The target is the preprotein translocase subunit SecB from Peptoniphilus: MEKKNIDGIINFEDYRVLEVSYKLNKEFYPEDAINIKFDLGHGYQISDDQMLVQYGVKVFENAEKQNFPFEIKVIIEGLFTTKDSNVDFEKFLPNALAILFPYIRSIVSTYTAVANIAPLNLPTINTIQYLEDSKDKGEHLEDF

The starting design is a 67-residue minibinder: MSELLTLKELFEIFKKEGYDHAIAFDGDLSEEEIKQKLINMGFDLEKVDYEMFIVKEDQEFIGVLIR

Folding the sequences together gives this model.
Amino acid sequence: MEKKNIDGIINFEDYRVLEVSYKLNKEFYPEDAINIKFDLGHGYQISDDQMLVQYGVKVFENAEKQNFPFEIKVIIEGLFTTKDSNVDFEKFLPNALAILFPYIRSIVSTYTAVANIAPLNLPTINTIQYLEDSKDKGEHLEDF
Amino acid sequence: MSELLTLKELFEIFKKEGYDHAIAFDGDLSEEEIKQKLINMGFDLEKVDYEMFIVKEDQEFIGVLIR
């Protein structure tokens, strides 16, 4: 899979996994249907020619109290760089999150598969809408 | 105990030994940094039964199993 740059101005260099937390709900009792419930969180730090972006998901949070089969939290961090010293990195935050989300989706699918659960595939996310909503609600990684 | 495992092998132990938590941390963290993170997550490390493993996939992680 080829790494992407953003409009030739911002380069995605790599990502790393900061944390994956999987908790089995041993008290889970089967029901007819369970809709996927998840929340997103992000953070970023900007310096000179770099932006670090953290992006995370919590799936089935509080599984034991809400009778979900498990819960999983994934947090990754991406590194984005530029050769243009005048770039406004914050303008590209939506693009950076969109680049990172497929990795989160892949990690969730892989962990659920190795846990002998059908692979869980997160739906497509409107990153622009997420960021607008997070500004109003204060959805930041510090609360994850 | 510390072993070099794949992710699949980690979850085989998880299931066979009856763990209910599996947490992967950045492989660059020290054991003490990981313990502090577990304490901050609300674990009482003197009461829980936990083990740490080195997990090698595309990246190296420290995997913690807790029961």
């Amino acid at each position: 899979m080829e790494k992407k740059n953003i409009d030739g101005i911002i380069n995605f260099e790599d990502y790393r996994v900061l944390e994956v937390s999987y908790k089995l709900n041993k008290e889970f009792y089967p029901e007819d249907a369970i809709n996927i419930k998840f929340d997103l969180g992000h953070g970023y730090q900007i310096s000179d020619d770099q932006m670090l972006v953290q992006y995370g998901v919590k799936v089935f949070e509080n599984a034991e109290k809400q009778n979900f089969p498990f819960e999983i939290k994934v947090i990754i961090e991406g590194l984005f760089t530029t050769k243009d010293s005048n770039v406004d990195f914050e303008k590209f935050l939506p693009n950076a999150l969109a680049i990172l989300f497929p990795y989160i989706r892949s990690i969730v699918s892989t962990y659920t598969a190795v846990a002998n659960i059908a692979p869980l595939n997160l739906p497509t996310i409107n990153t622009i809408q997420y960021l607008e909503d997070s500004k109003d609600k204060g959805e930041h990684l510090e609360d994850f | 105990m510390s072993e070099l495992l794949t992710l699949k092998e980690l979850f085989e132990i998880f299931k066979k030994e009856g763990y209910d938590h599996a947490i992967a941390f950045d492989g660059d963290l020290s054991e003490e940094e990981i313990k502090q993170k577990l304490i901050n997550m609300g674990f009482d490390l003197e009461k829980v039964d936990y083990e740490m493993f080195i997990v090698k996939e595309d990246q190296e992680f420290i995997g913690v199993l807790i029961r």

The site is an exposed strand of the target, running from Arg16 to Leu24, and a neighboring helix that carries Tyr111, Val114 and Ala115. The binder's first strand pairs with the target's through backbone hydrogen bonds, while its first helix lays Leu7, Phe11 and Phe14 over the hydrophobic surface alongside. All structures and binding outcomes here are computed, not measured. Each design is compared with the baseline, the best design up to that point.

A24Q is predicted to diminish binding sharply. The binder's Ala24 pairs its backbone with the target's Val20, whereas the glutamine version has no reliable placement on the target. Target Val20 and Tyr111 make this a greasy neighborhood, which probably offers a polar amide little in return for the water it sheds.

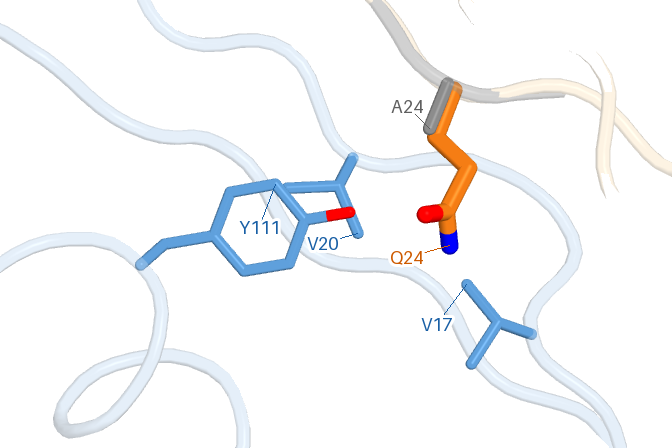
A24Q overlaid on the baseline pose near target Val17, Val20 and Tyr111, with the old side chain gray, the new one orange and target residues blue. The close-ups each come from a single predicted structure, whose polar contacts are dashed; the description keeps to bonds found in a majority of the models.

With F11L+A24D, computed binding goes far down, and the model cannot settle on a complex. The binder's Phe11 had been nestled among target Tyr22, Tyr111, Val114 and Ala115. Leucine may fill that space less well, and aspartate brings a charge close to target Val20, but their effects cannot be separated.

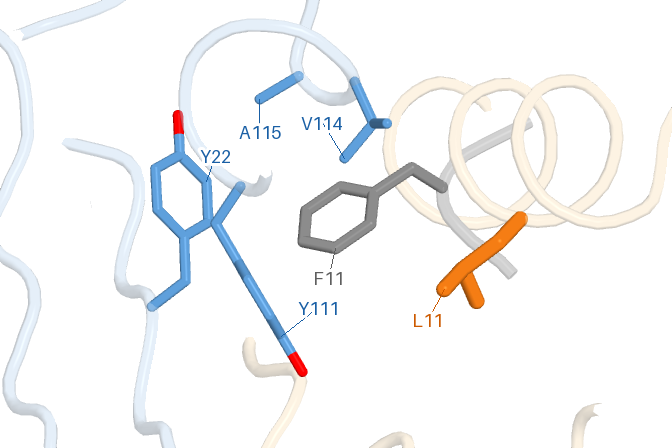
F11L overlaid on the baseline pose, with target Tyr22, Tyr111, Val114 and Ala115.

F11E+A22L also sends computed binding steeply down, leaving the pose uncertain. Glutamate puts a carboxylate in the hydrophobic pocket that held Phe11, and leucine enlarges a binder residue whose backbone pairs with target Tyr22. Burying a charge looks the likelier problem, though this design alone cannot show it.

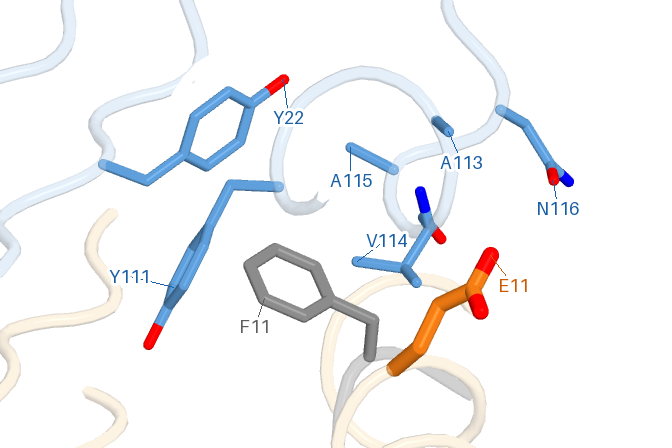
F11E overlaid on the baseline pose, among target Tyr22, Tyr111, Val114, Ala115 and Asn116.

Q59D is predicted to diminish binding greatly. From a binder loop, Gln59 hydrogen-bonds to the backbone of target Tyr15 and Val17. Aspartate is shorter and negatively charged, and no dependable pose emerges with it. It is unclear whether the trouble lies in those contacts or in the loop itself.

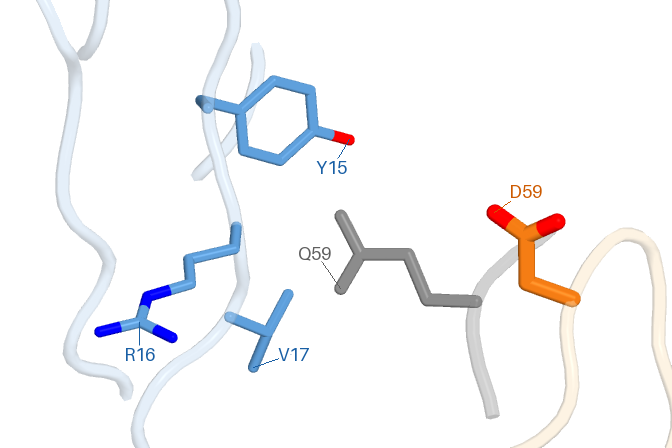
Q59D beside target Tyr15, Arg16 and Val17.

Computed binding goes down with A22V. Valine keeps alanine's backbone bond to target Tyr22 and adds side-chain contact with it. Elsewhere, however, the binder's Phe14 loses touch with target Leu24, and its Lys15 loses a hydrogen bond to target Asn116. A branch so close to the backbone may nudge the binder's helix out of place.

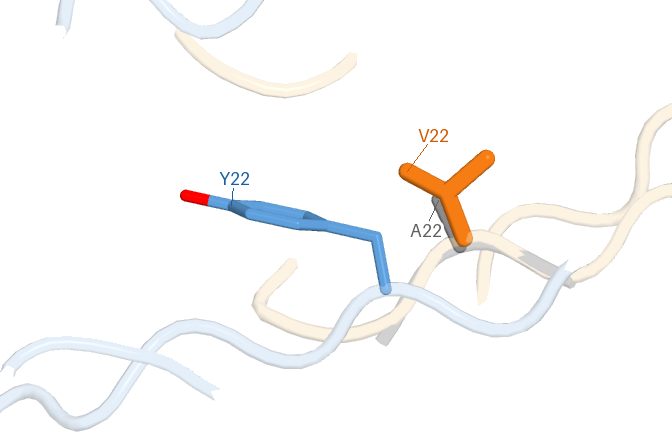
A22V next to target Tyr22.

D20A brings a large drop in computed binding. The binder's Asp20 pairs its backbone with target Leu24 and rests against target Lys26, while the alanine design cannot be placed with confidence. Alanine could make the same backbone bond, so the side chain presumably matters, either by meeting Lys26 or by shaping the start of the binder's strand.

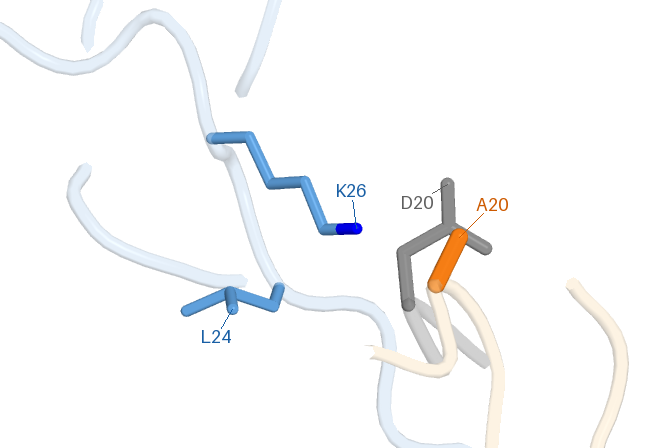
D20A overlaid on the baseline pose, near target Leu24 and Lys26.

F14M is predicted to boost binding. The binder's phenylalanine touched target Tyr22 and Leu24, and methionine keeps only Tyr22. Binder Gln59 gains contact with target Val17 but loses its bond to Tyr15, and binder Lys15 loses its bond to target Asn116. A flexible hydrophobic chain may fit more comfortably than a rigid ring, though the contacts do not really explain the gain. F14M joins the baseline.

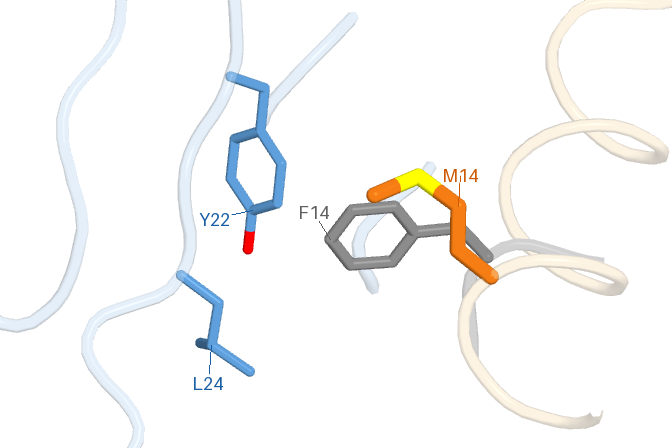
F14M with target Tyr22 and Leu24.

Computed binding goes up again with K15R+D26P. Where the binder's Lys15 only grazed target Asn116, arginine hydrogen-bonds to the backbone of target Val114. Proline gives up Asp26's salt bridge with target Arg16 and sits against target Leu18 instead. Binder Phe25 loses contact with target Glu19, as do binder Gln59 and Phe61 their side-chain packing with target Val17. Arginine's reach or proline's rigid, nonpolar ring could account for the improvement, and both are carried forward.

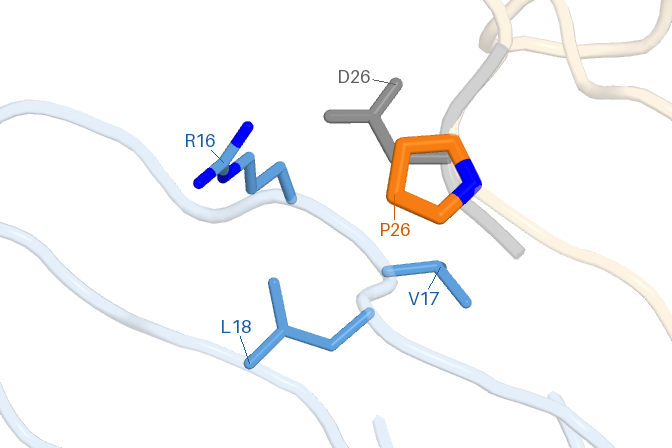
D26P alongside target Arg16, Val17 and Leu18.

R15E+F25M is predicted to diminish binding. Glutamate cannot donate the hydrogen bond that the binder's Arg15 made to the target backbone at Val114, and it merely brushes target Asn116. Methionine, like Phe25 before it, hardly meets target Leu18, while binder Ala24 gains contact with target Val20. The lost bond is a plausible cause, although the paired substitutions leave that open.

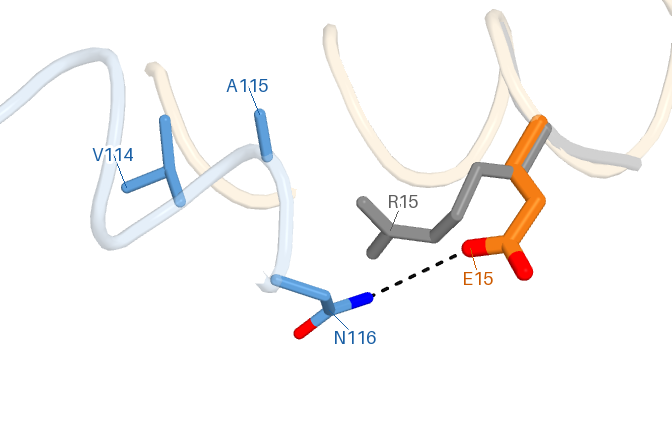
R15E near target Val114, Ala115 and Asn116.

A24V+Q59E leaves computed binding about where it was. Valine preserves the backbone pairing with target Val20 and reaches target Tyr111, and binder Phe61 regains contact with target Val17. Glutamate loses Gln59's hold on target Tyr15, Arg16 and Val17. A gain might be canceling a loss, or neither substitution may matter much. The baseline stays.

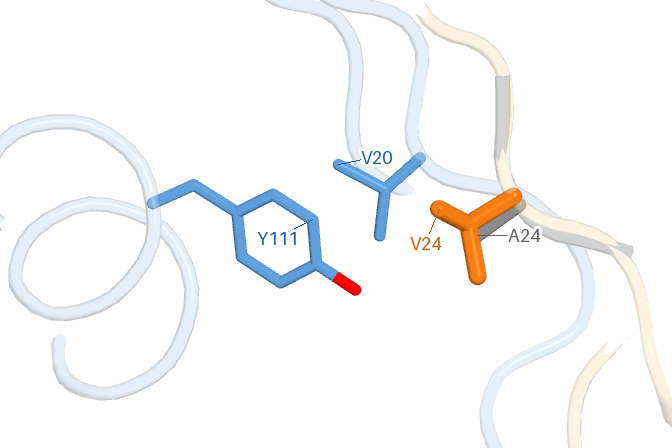
A24V beside target Val20 and Tyr111.

I23Y is predicted to diminish binding severely. The binder's Ile23 lies against target Ser21, in the middle of the paired strands, and with tyrosine the model finds no convincing arrangement. The long, rigid ring may not fit where the compact isoleucine does.

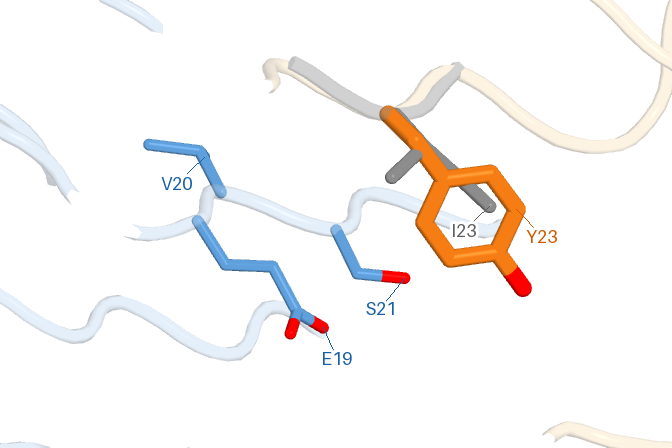
I23Y overlaid on the baseline pose, with target Glu19, Val20 and Ser21.

Q59E alone makes little difference to computed binding, although the glutamate keeps no steady contact with the target. Gln59's bonds to target Tyr15 and Val17 therefore seem dispensable in this baseline, and A24V was probably close to neutral too. The earlier fall with aspartate may reflect its shorter chain or the different baseline.

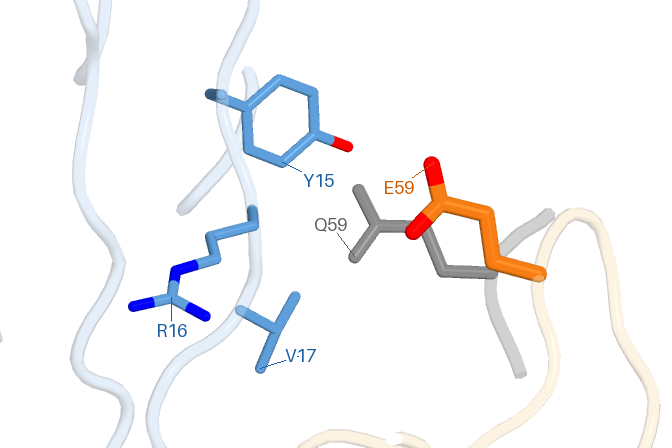
Q59E near target Tyr15, Arg16 and Val17.

With A22L, computed binding holds steady. Leucine keeps the backbone bond to target Tyr22 and adds no lasting contact. It branches farther from the backbone than valine, which may explain why it is tolerated, though the baseline has changed too. The result also points toward F11E as the main liability in F11E+A22L.

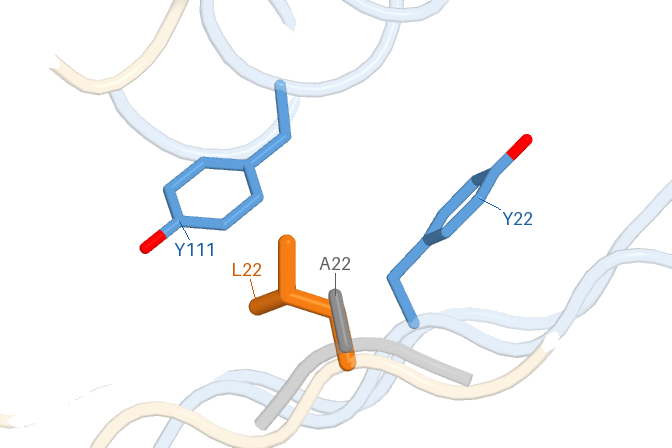
A22L with target Tyr22 and Tyr111.

M41L has no clear effect on computed binding. Met41, on the binder's second helix, only skims target Glu19, and leucine skims both Glu19 and Lys73. Binder Phe25 regains contact with target Glu19. Swapping hydrophobic side chains at this charged margin seems to matter little.

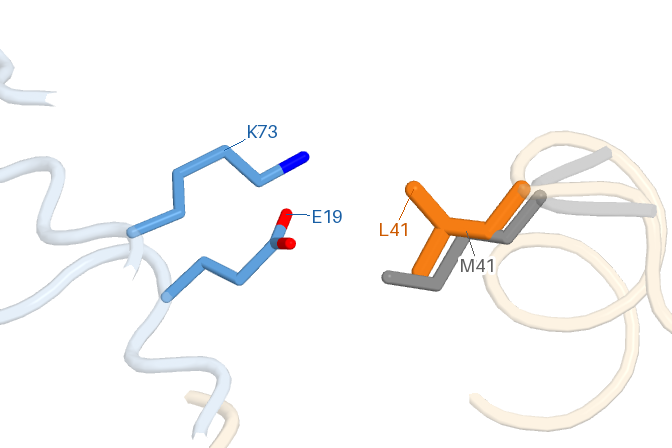
M41L near target Glu19 and Lys73.

Computed binding plunges with F11K, and no trustworthy pose remains. This time the binder's Phe11 is changed alone. Lysine removes the ring from among target Tyr22, Tyr111, Val114 and Ala115 and offers a charge in its place. Together with the leucine and glutamate designs, this suggests a pocket suited to a large aromatic side chain.

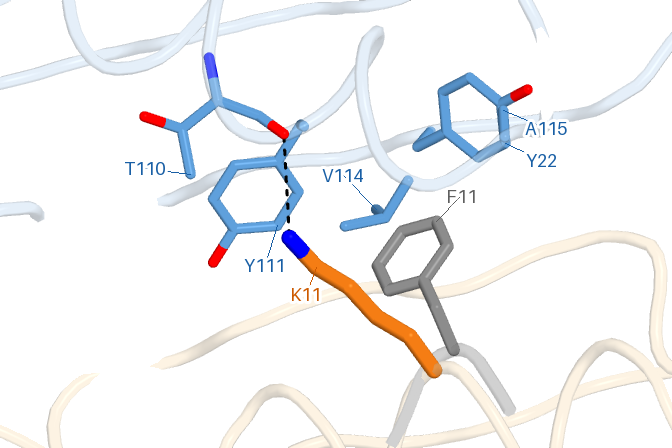
F11K overlaid on the baseline pose, among target Tyr22, Thr110, Tyr111, Val114 and Ala115.

D20N is predicted to leave binding essentially unchanged. Asparagine retains both the backbone bond to target Leu24 and the contact with target Lys26. Set beside D20A, this implies that the binder needs aspartate's size or polarity here more than its negative charge.

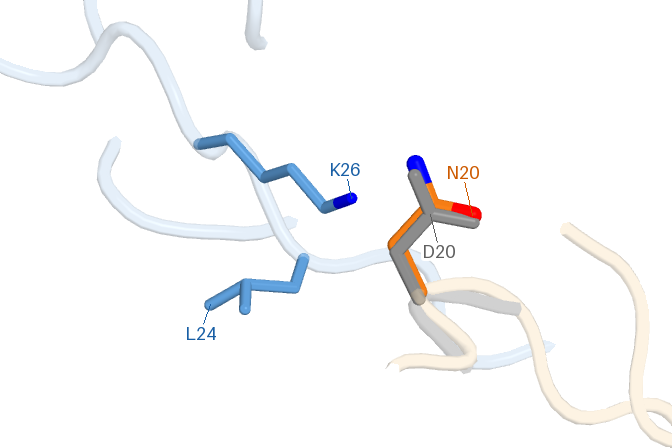
D20N beside target Leu24 and Lys26.

A24F is predicted to boost binding. Phenylalanine keeps alanine's backbone pairing with target Val20 and presses its ring against both Val20 and Tyr111. Further contacts appear between binder Arg15 and target Asn116, binder Phe25 and target Glu19, and binder Gln59 and target Val17. The ring probably fills a hydrophobic space that valine only begins to occupy and that glutamine suits poorly. A24F enters the baseline.

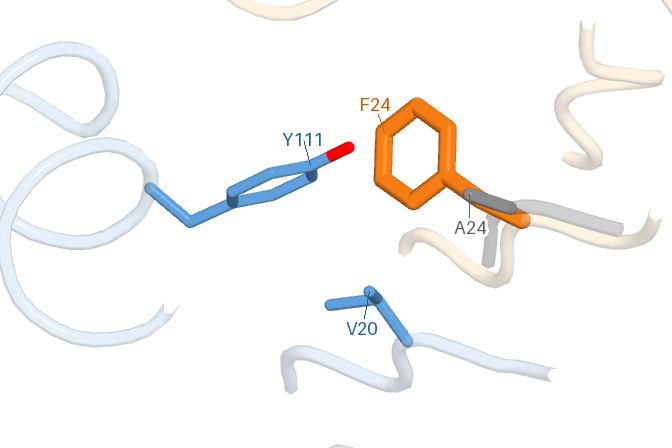
A24F with target Val20 and Tyr111.

Computed binding scarcely moves with H21D+M41K. Aspartate stays against target Lys23 but loses the hydrogen bond from the binder's His21 to target Ser21. Lysine turns Met41's contact with target Glu19 into a salt bridge, yet also comes near the like charge of target Lys73. These changes may offset one another, and neither substitution is kept.

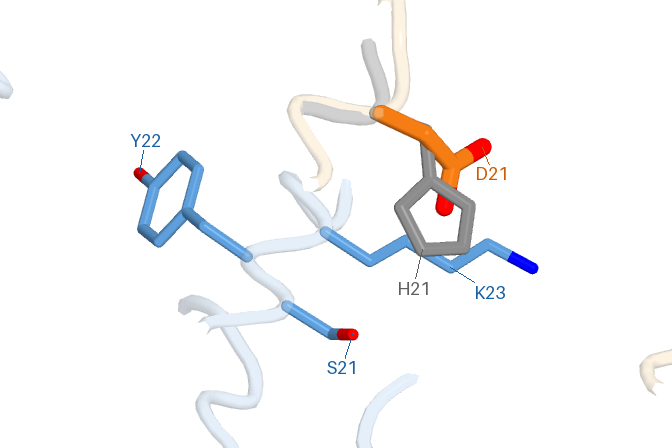
H21D alongside target Ser21, Tyr22 and Lys23.

The best design overall carries F14M+K15R+A24F+D26P. It is predicted to bind far better than the starting design, with a confidently modelled interface.

Its sequence is: MSELLTLKELFEIMRKEGYDHAIFFPGDLSEEEIKQKLINMGFDLEKVDYEMFIVKEDQEFIGVLIR

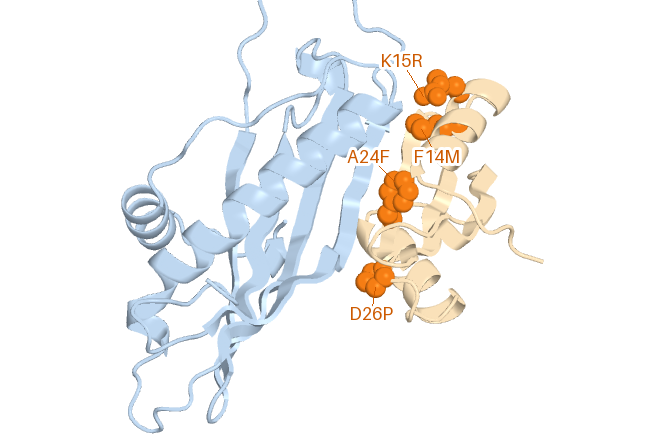
The whole final complex, with the target pale blue, the binder pale orange and the side chains that differ from the start as orange spheres.

For this target, the predictions favor a binder strand whose positions 20, 22 and 24 pair with the backbone of target Leu24, Tyr22 and Val20, flanked by well-fitted hydrophobic side chains. On the binder, Phe11 belongs in the pocket formed by target Tyr22, Tyr111, Val114 and Ala115, and a second ring at position 24 covers target Val20 and Tyr111. Methionine is favored over phenylalanine at binder position 14. Arg15, bonding to the backbone of target Val114, and Pro26, against target Leu18, are favored as a pair.

Along the binder's strand, the predictions favor aspartate or asparagine at 20, alanine or leucine at 22, and isoleucine at 23. Binder position 41 looks more forgiving, and 59 accepts glutamine or glutamate. They argue against charge at 11, polar side chains at 24, alanine at 20, valine at 22, tyrosine at 23 and aspartate at 59.